Recognition of a Helical Surface on a KilA-N Domain Protein

A methionine lay at the centre of the site, its flexible, greasy side chain set among aromatic rings and small nonpolar residues, with charged groups toward one edge. It belonged to the target, a KilA-N domain-containing protein from Alteromonadales, and the binder was an 81-residue miniprotein.

Target sequence: MKNITLTFNNITATVYPNEDGMYDLNDIHRAFKLQKTKQPGQWRDSAKAFFENEGKIASVNLGRRGSQTLATQEALYAYAMWCDVEFYMVVVNAFTALTNGGH

Starting binder sequence: NEEEEKEVEEELRRKLSLFRKIEKMLKENPDNEEMRAFIKKYVGISSGEYEDLKREYPSEEIEKLIKEIEEELKRLKKLLQ

The predicted pose of the binder on its target:
Amino acid sequence: MKNITLTFNNITATVYPNEDGMYDLNDIHRAFKLQKTKQPGQWRDSAKAFFENEGKIASVNLGRRGSQTLATQEALYAYAMWCDVEFYMVVVNAFTALTNGGH
Amino acid sequence: NEEEEKEVEEELRRKLSLFRKIEKMLKENPDNEEMRAFIKKYVGISSGEYEDLKREYPSEEIEKLIKEIEEELKRLKKLLQ
């Protein structure tokens, strides 16, 4: 499992996987200061349903601290695409960086 | 339920814009196999989801948006072959 470094609107953030190789989508939402309507808990589309059914998204109740949405790398990309058109450029750059990083 | 209809229209416009940006991305990065594999899955998940929505919200604008989305998805599938 590896750290994912993303850049969007001149903000660069690194997201670290947990012990199970899952990424906290709330870290993405916070790092890029996304709108409240883009909180992972509000994510509702066919991609979310698909990855959740495959076990690639998990919701963890933190009680008073809210909830945590964990995702595999693939589901993380789907969340980024849901957030809006400009955020998908972050996903493109991440794919490009992974490919070029093999040099 | 006019407010729900407006929300559906806005969501469809967002999806159409997203798929058009994905098309541009594929054309600009034709050799990125990891990106193409993810996009192929994402497009496949999205295909065919709109017929029930058209039935539930039978407005001219929603029908138009769904038709445009379906046409864009066909273009994407062709690029991904």
């Amino acid at each position: 499992m590896k750290n994912i470094t993303l850049t969007f609107n001149n903000i660069t953030a690194t997201v670290y996987p947990n012990e199970d190789g899952m990424y906290d989508l709330n870290d993405i939402h916070r790092a890029f200061k996304l709108q409240k309507t883009k909180q992972p808990g509000q994510w509702r589309d066919s991609a979310k349903a698909f990855f959740e059914n495959e076990g690639k998204i998990a919701s963890v109740n933190l009680g008073r601290r809210g909830s945590q949405t964990l995702a595999t790398q693939e589901a993380l990309y789907a969340y980024a695409m849901w957030c809006d058109v400009e955020f998908y450029m972050v996903v493109v750059n991440a794919f490009t960086a992974l490919t070029n990083g093999g040099h | 339920n006019e407010e729900e209809e407006k929300e559906v229209e806005e969501e469809l416009r967002r999806k159409l814009s997203l798929f058009r940006k994905i098309e541009k991305m594929l054309k600009e990065n034709p050799d990125n196999e990891e990106m193409r594999a993810f996009i192929k899955k994402y497009v496949g998940i999205s295909s065919g989801e709109y017929e029930d929505l058209k039935r539930e919200y039978p407005s001219e604008e929603i029908e138009k948006l769904i038709k445009e989305i379906e046409e864009e998805l066909k273009r994407l599938k062709k690029l991904l072959q």

That methionine, target Met81, was met at the start by binder Leu18 from the first helix and by Phe38 and Tyr42 from the second. Every structure and outcome here came from computational prediction, and none from experiment. Each candidate was compared with the baseline, the best design up to that point, and every swap was made in the binder.

(1) Phe38His gave a far better predicted binder. The phenylalanine had lain against target Glu74, Tyr77, Ala78, Met81 and Phe95, whereas the smaller, more polar histidine kept only Tyr77. Elsewhere, binder Glu34 gained hydrogen bonds to target Gln73 and Tyr77, and binder Met25 shifted from target Val92 to Met89. The benefit may therefore have come from a resettling of the interface more than from the histidine's own contact. This candidate became the baseline.

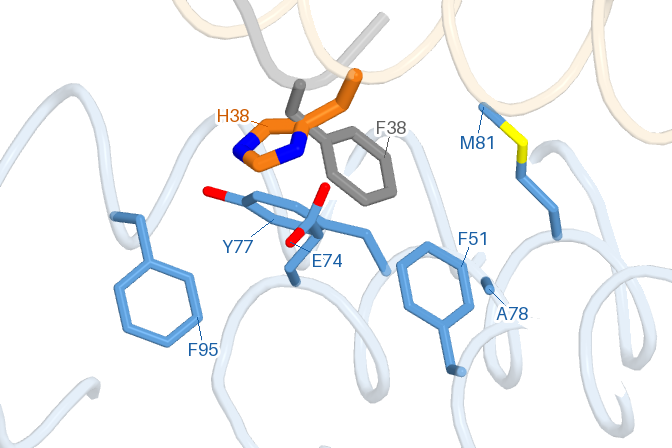
Phe38His near target Tyr77, Met81 and Phe95, with the old side chain in gray, the new one in orange and target residues in blue. In every panel, a dashed line is a polar contact in that particular model; the text goes by what most predictions agree on, which may be fewer bonds.

(2) With Met35Phe, predicted affinity was lower. The methionine in the second helix had touched target Val92, and the ring added Tyr77 and Tyr88. However, binder Glu34 lost its hydrogen bond to target Tyr77, while gaining a salt bridge to Lys2, and binder Ile45 left target Phe51. The rigid ring may have made its contacts at its neighbours' expense, and it was not kept.

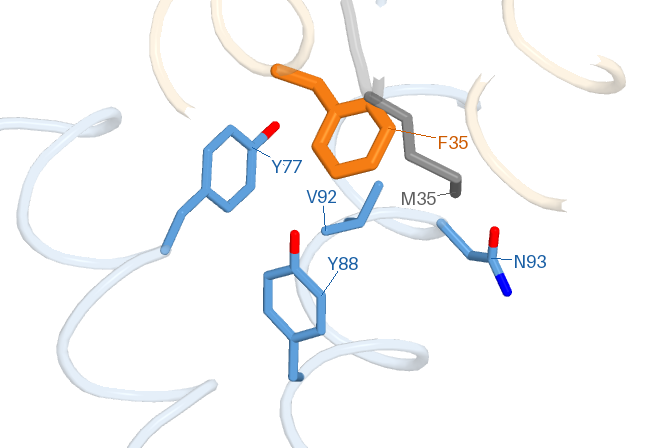
Met35Phe beside target Tyr77, Tyr88 and Val92.

(3) Lys15Arg also weakened predicted binding. The lysine in the first helix had formed a salt bridge with target Asp45, but arginine only grazed Asp45 and Ser46. Although the charge was conserved, the longer side chain and its flat tip apparently fitted this ion pair less well. Lysine stayed.

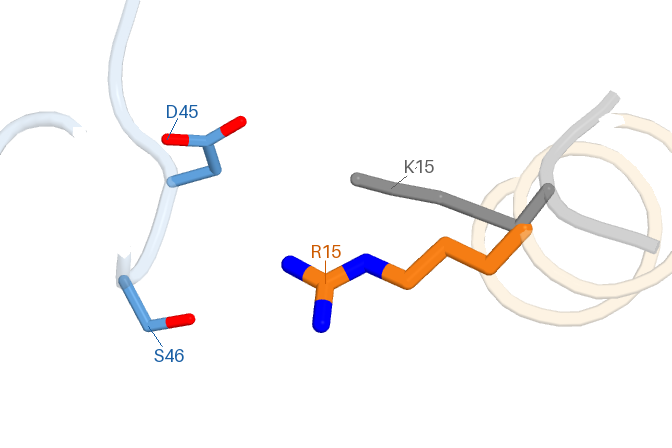
Lys15Arg near target Asp45 and Ser46.

(4) Asn32Phe, His38Phe, Ser46Leu and Asp52Glu together raised predicted affinity. In the binder's loop, Asn32 had hydrogen-bonded to target Thr96, and Phe32 instead spread over Met89, Val92, Asn93 and Thr96. The restored Phe38 reached target Glu74, Ala78 and Tyr88 as well as Tyr77. Binder Leu46 only skimmed the target, and position 52 made no lasting contact in either form. Added nonpolar burial was a plausible cause, though no single swap could be credited, and all four entered the baseline.

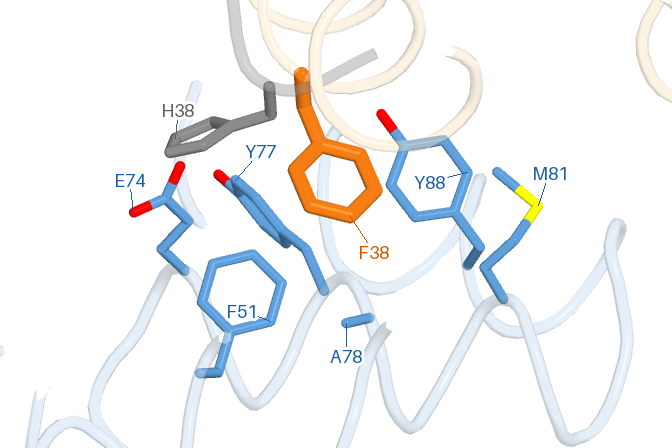
His38Phe among target Glu74, Tyr77, Ala78 and Tyr88.

(5) Combining Lys21Arg, Phe32Ile, Phe38Met and Tyr42Phe made predicted binding much weaker. In the baseline, binder Lys21 had rested on target Val85, Phe32 had covered the patch around target Val92, and Phe38 and Tyr42 had occupied the centre of the site. The candidate could not be placed reliably, so its contacts were unknown. Losing two rings at once may have mattered, but the blame could not be divided, and the set was dropped.

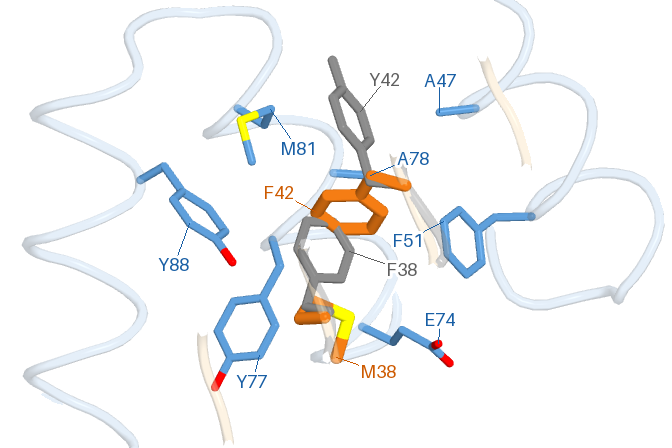
Tyr42Phe and Phe38Met with target Ala47, Tyr77, Ala78 and Met81.

(6) Tyr42Phe alone ranked lower. The ring still met target Ala47 and Met81 and added Ala78, but binder Glu49 lost its hydrogen bond to target Ser46. The tyrosine hydroxyl had no identified hydrogen-bond partner, so any role it had in seating this part of the helix was an inference. Tyrosine remained.

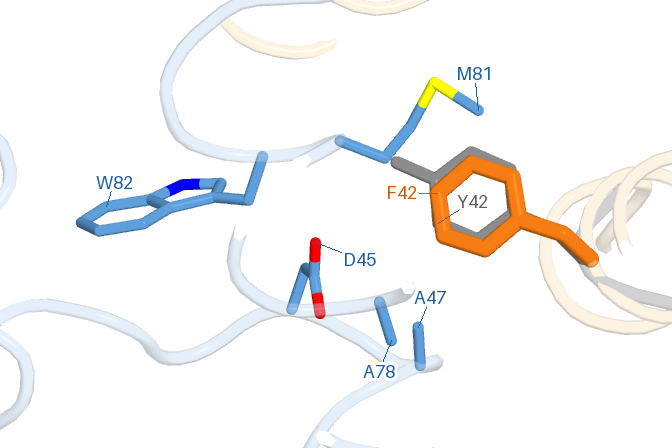
Tyr42Phe beside target Ala47, Ala78 and Met81.

(7) Tyr42Glu was expected to reduce affinity sharply. Glutamate touched target Ala78 and Met81 but gave up Ala47, and binder Phe32 lost contact with target Val92. A carboxylate is costly to strip of water, and these nonpolar neighbours probably offered nothing in return. The baseline was unchanged.

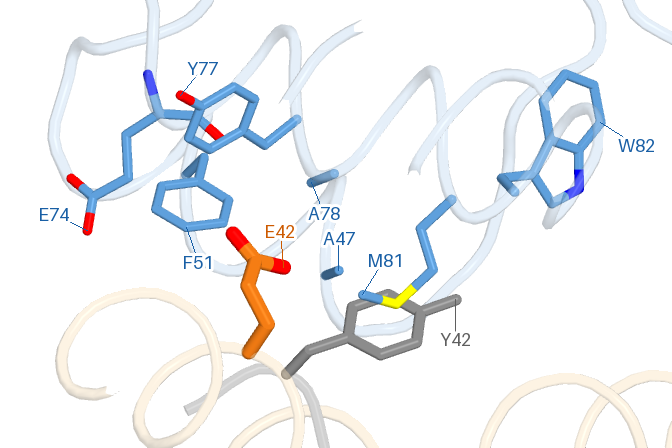
Tyr42Glu near target Ala47, Ala78 and Met81.

(8) Glu34Asp, Phe38Tyr, Lys41Arg and Leu46His produced a far poorer predicted binder. Binder Glu34 had hydrogen-bonded to target Gln73, Tyr77 and Thr96, and the shorter aspartate kept none of those bonds. Arg41 preserved the lysine's salt bridges to target Glu54 and Glu74 but lost Phe51. Binder Tyr38 held the phenylalanine's contacts and added a hydrogen bond to the backbone of target Ala78, while His46 settled against target Asp45 and Ser46. The broken network at position 34 was a likely but unproven cause, and all four swaps were discarded.

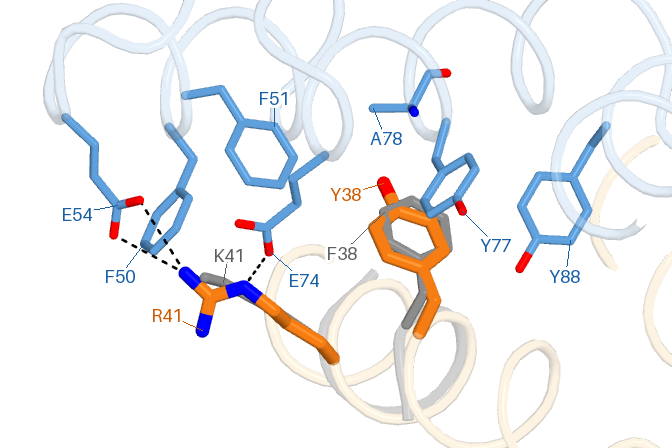
Phe38Tyr and Lys41Arg with target Phe50, Phe51, Glu54, Glu74 and Ala78.

(9) Predicted binding was stronger with Met25Leu. The methionine in the first helix had touched target Val85, Tyr88 and Met89, and leucine kept Val85 and Met89. Contacts alone did not explain the gain, although leucine favors helices and has less flexibility to lose on binding. It was carried forward.

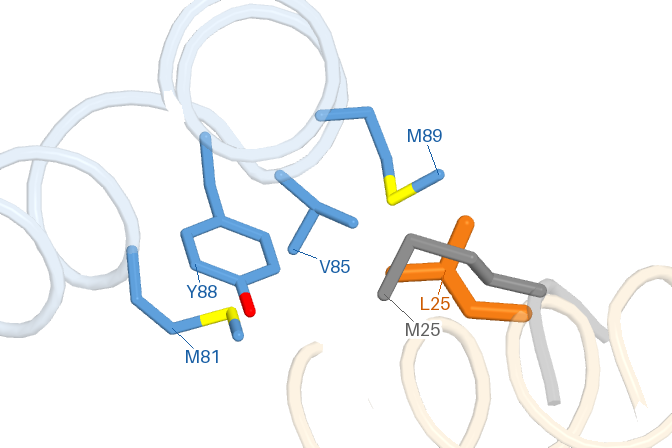
Met25Leu beside target Val85, Tyr88 and Met89.

(10) The candidate bearing Leu18Phe, Phe38Tyr, Ile45Phe and Glu49Asp ranked far lower. Binder Leu18 had lain against target Met81, Phe38 against the surface around Tyr77, and Ile45 against Ala47, Phe50 and Phe51, while binder Glu49 had hydrogen-bonded to target Ser46. No dependable arrangement of the complex emerged. Enlarging three interface side chains while shortening a polar one may have spoiled the fit, and none of the swaps was retained.

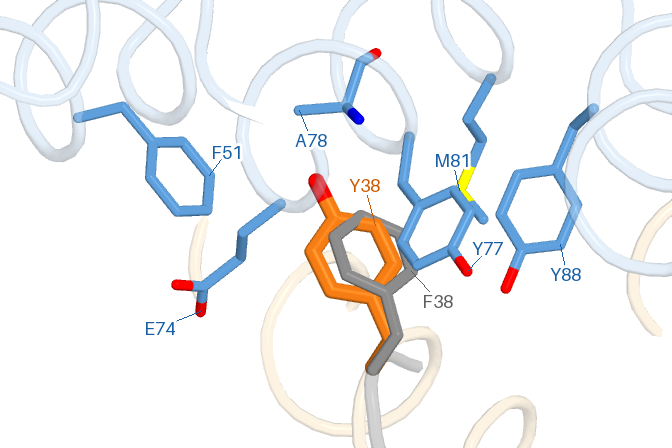
Phe38Tyr among target Glu74, Tyr77, Ala78 and Tyr88.

(11) Phe38Glu lowered predicted affinity greatly. Glutamate still touched target Tyr77 and Tyr88, but it lost Ala78 and brought a negative charge close to Glu74. Binder Glu34 lost its hydrogen bond to target Gln73, and Lys41 left target Phe50. New contacts, including a salt bridge from binder Lys15 to target Asp45, did not compensate. Since histidine had been accommodated here, repulsion and buried charge were likelier faults than polarity itself. Phenylalanine stayed.

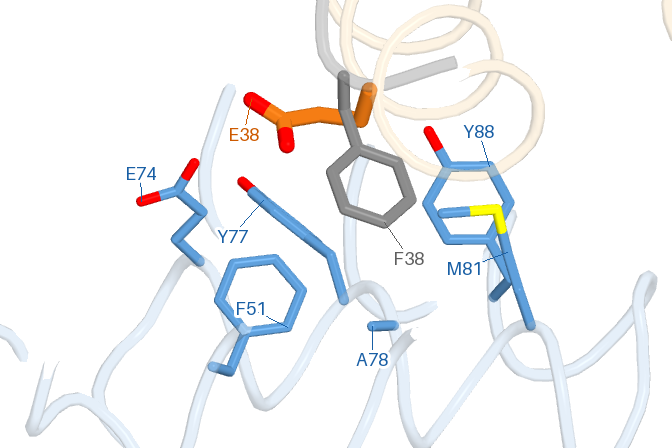
Phe38Glu near target Glu74, Tyr77 and Tyr88.

(12) Leu18Gln with Tyr50Phe was expected to enhance affinity. Where leucine had simply leaned on target Met81, glutamine hydrogen-bonded to that residue's backbone and lay against Val85. Binder Lys15 gained its salt bridge to target Asp45, and Phe32 lost target Asn93. Binder position 50 had no persistent target contact before or after, which pointed to the glutamine without isolating it. Both swaps joined the baseline.

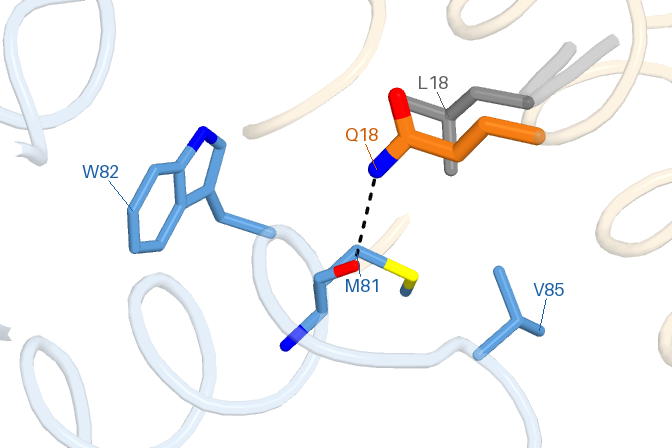
Leu18Gln beside target Met81, Trp82 and Val85.

(13) Asn29Leu, Glu34Tyr, Phe38Tyr and Glu49Phe left predicted binding far weaker. Binder Asn29 had only brushed target Met89, but Glu34 had bonded to target Gln73, Tyr77 and Thr96, and Glu49 to both the side chain and backbone of target Ser46. Binder Phe38 had sat centrally between them. The candidate had no trustworthy placement, so the loss of these polar anchors was only a possible explanation. It was set aside.

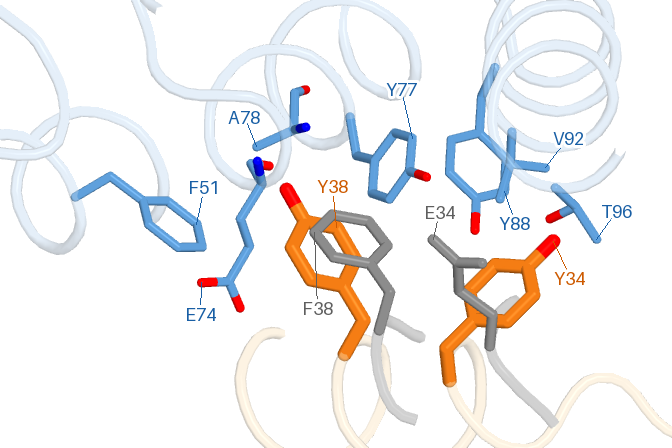
Phe38Tyr and Glu34Tyr, laid onto the earlier design's pose, with target Glu74, Tyr77, Val92 and Thr96.

(14) Predicted affinity was essentially unchanged by Phe32Tyr. The loop ring kept target Met89 and Thr96, traded its nonpolar contact with Val92 for a hydrogen bond to that residue's backbone, and also bonded to Asn93 and Thr96. Binder Glu34 no longer lay against target Tyr77. The new bonds may only have repaid the cost of taking the hydroxyl out of water, and the baseline kept phenylalanine.

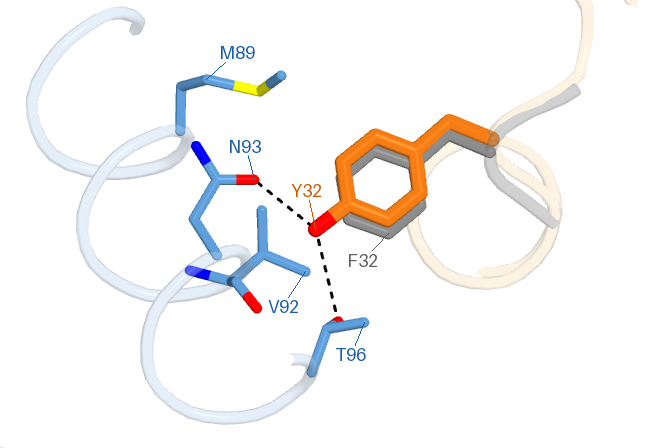
Phe32Tyr with target Met89, Val92, Asn93 and Thr96.

(15) Gln18Phe gave a poorer predicted binder. The ring touched target Met81 and Val85 but could not make the glutamine's backbone hydrogen bond. Despite some added contact by binder Phe32 and Phe38, binder Lys15 lost target Asp45, Lys21 lost Val85, and Glu34 lost its bond to Thr96. This suggested that a well-placed amide served better here than nonpolar bulk, and glutamine was retained.

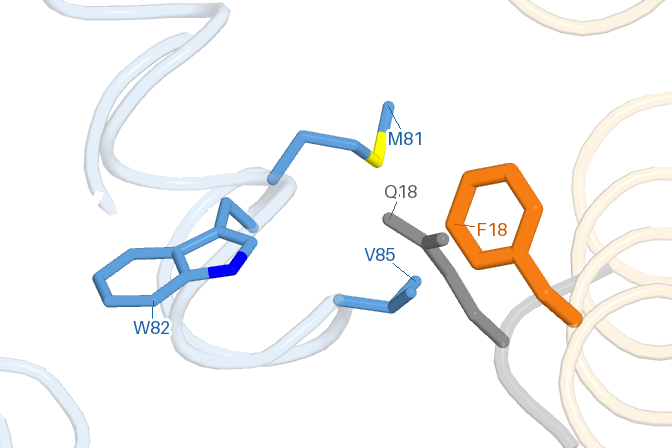
Gln18Phe beside target Met81 and Val85.

(16) Leu46Phe ranked about level with the baseline. Leucine had touched target Asp45, and the ring extended to Ser46 and Ala47, with small gains elsewhere. Binder Glu49, however, lost its close fit against target Ser46 and its hydrogen bond to that backbone. Gains and losses appeared to cancel, and leucine stayed.

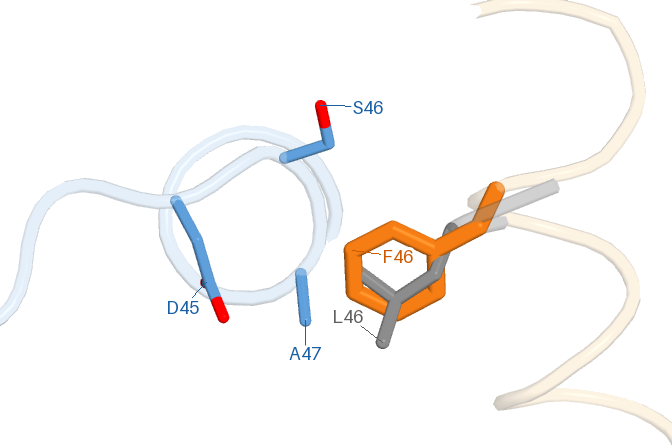
Leu46Phe near target Asp45, Ser46 and Ala47.

The best design overall was candidate 12, which carried Leu18Gln, Met25Leu, Asn32Phe, Ser46Leu, Tyr50Phe and Asp52Glu. It was a far better predicted binder than the starting design, and its interface was modelled with confidence.

Final binder sequence: NEEEEKEVEEELRRKLSQFRKIEKLLKENPDFEEMRAFIKKYVGILSGEFEELKREYPSEEIEKLIKEIEEELKRLKKLLQ

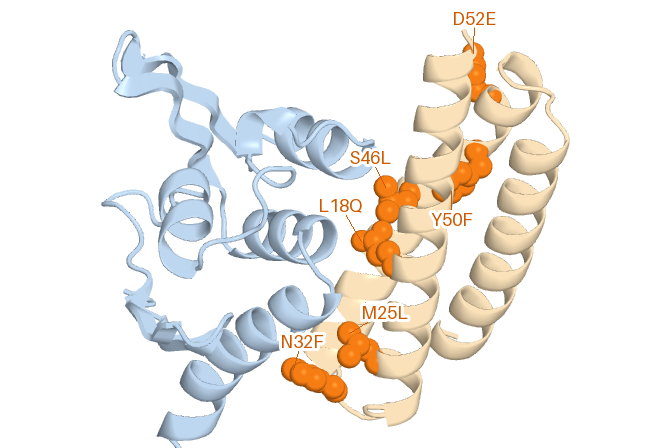
The final complex, with the target in pale blue, the binder in pale orange and side chains that differ from the start as orange spheres.

The predictions favored a binder that covered the target's helical surface around Tyr77, Ala78 and Met81 with uncharged rings. In the final design these were Phe38 and Tyr42, although histidine had also served at 38 in an earlier setting. Leucine at binder position 25 suited target Val85 and Met89, either phenylalanine or tyrosine at 32 suited the patch around target Val92, and binder Ile45 covered target Phe50 and Phe51.

Around this core, the favored designs placed polar side chains of the appropriate reach: Gln18 for the backbone of target Met81, Lys15 for target Asp45, and Lys41 for target Glu54 and Glu74. Binder Glu34 reached target Gln73, Tyr77 and Thr96, and Glu49 reached target Ser46, though these glutamates and Lys41 were never varied alone. The predictions argued against negative charge at binder positions 38 and 42, phenylalanine at 18, 35 or 42, and arginine at 15. Tyrosine at 38 appeared only in much poorer predicted binders, but always alongside other swaps. Added contacts tended to bring no predicted benefit when they came at the cost of existing hydrogen bonds.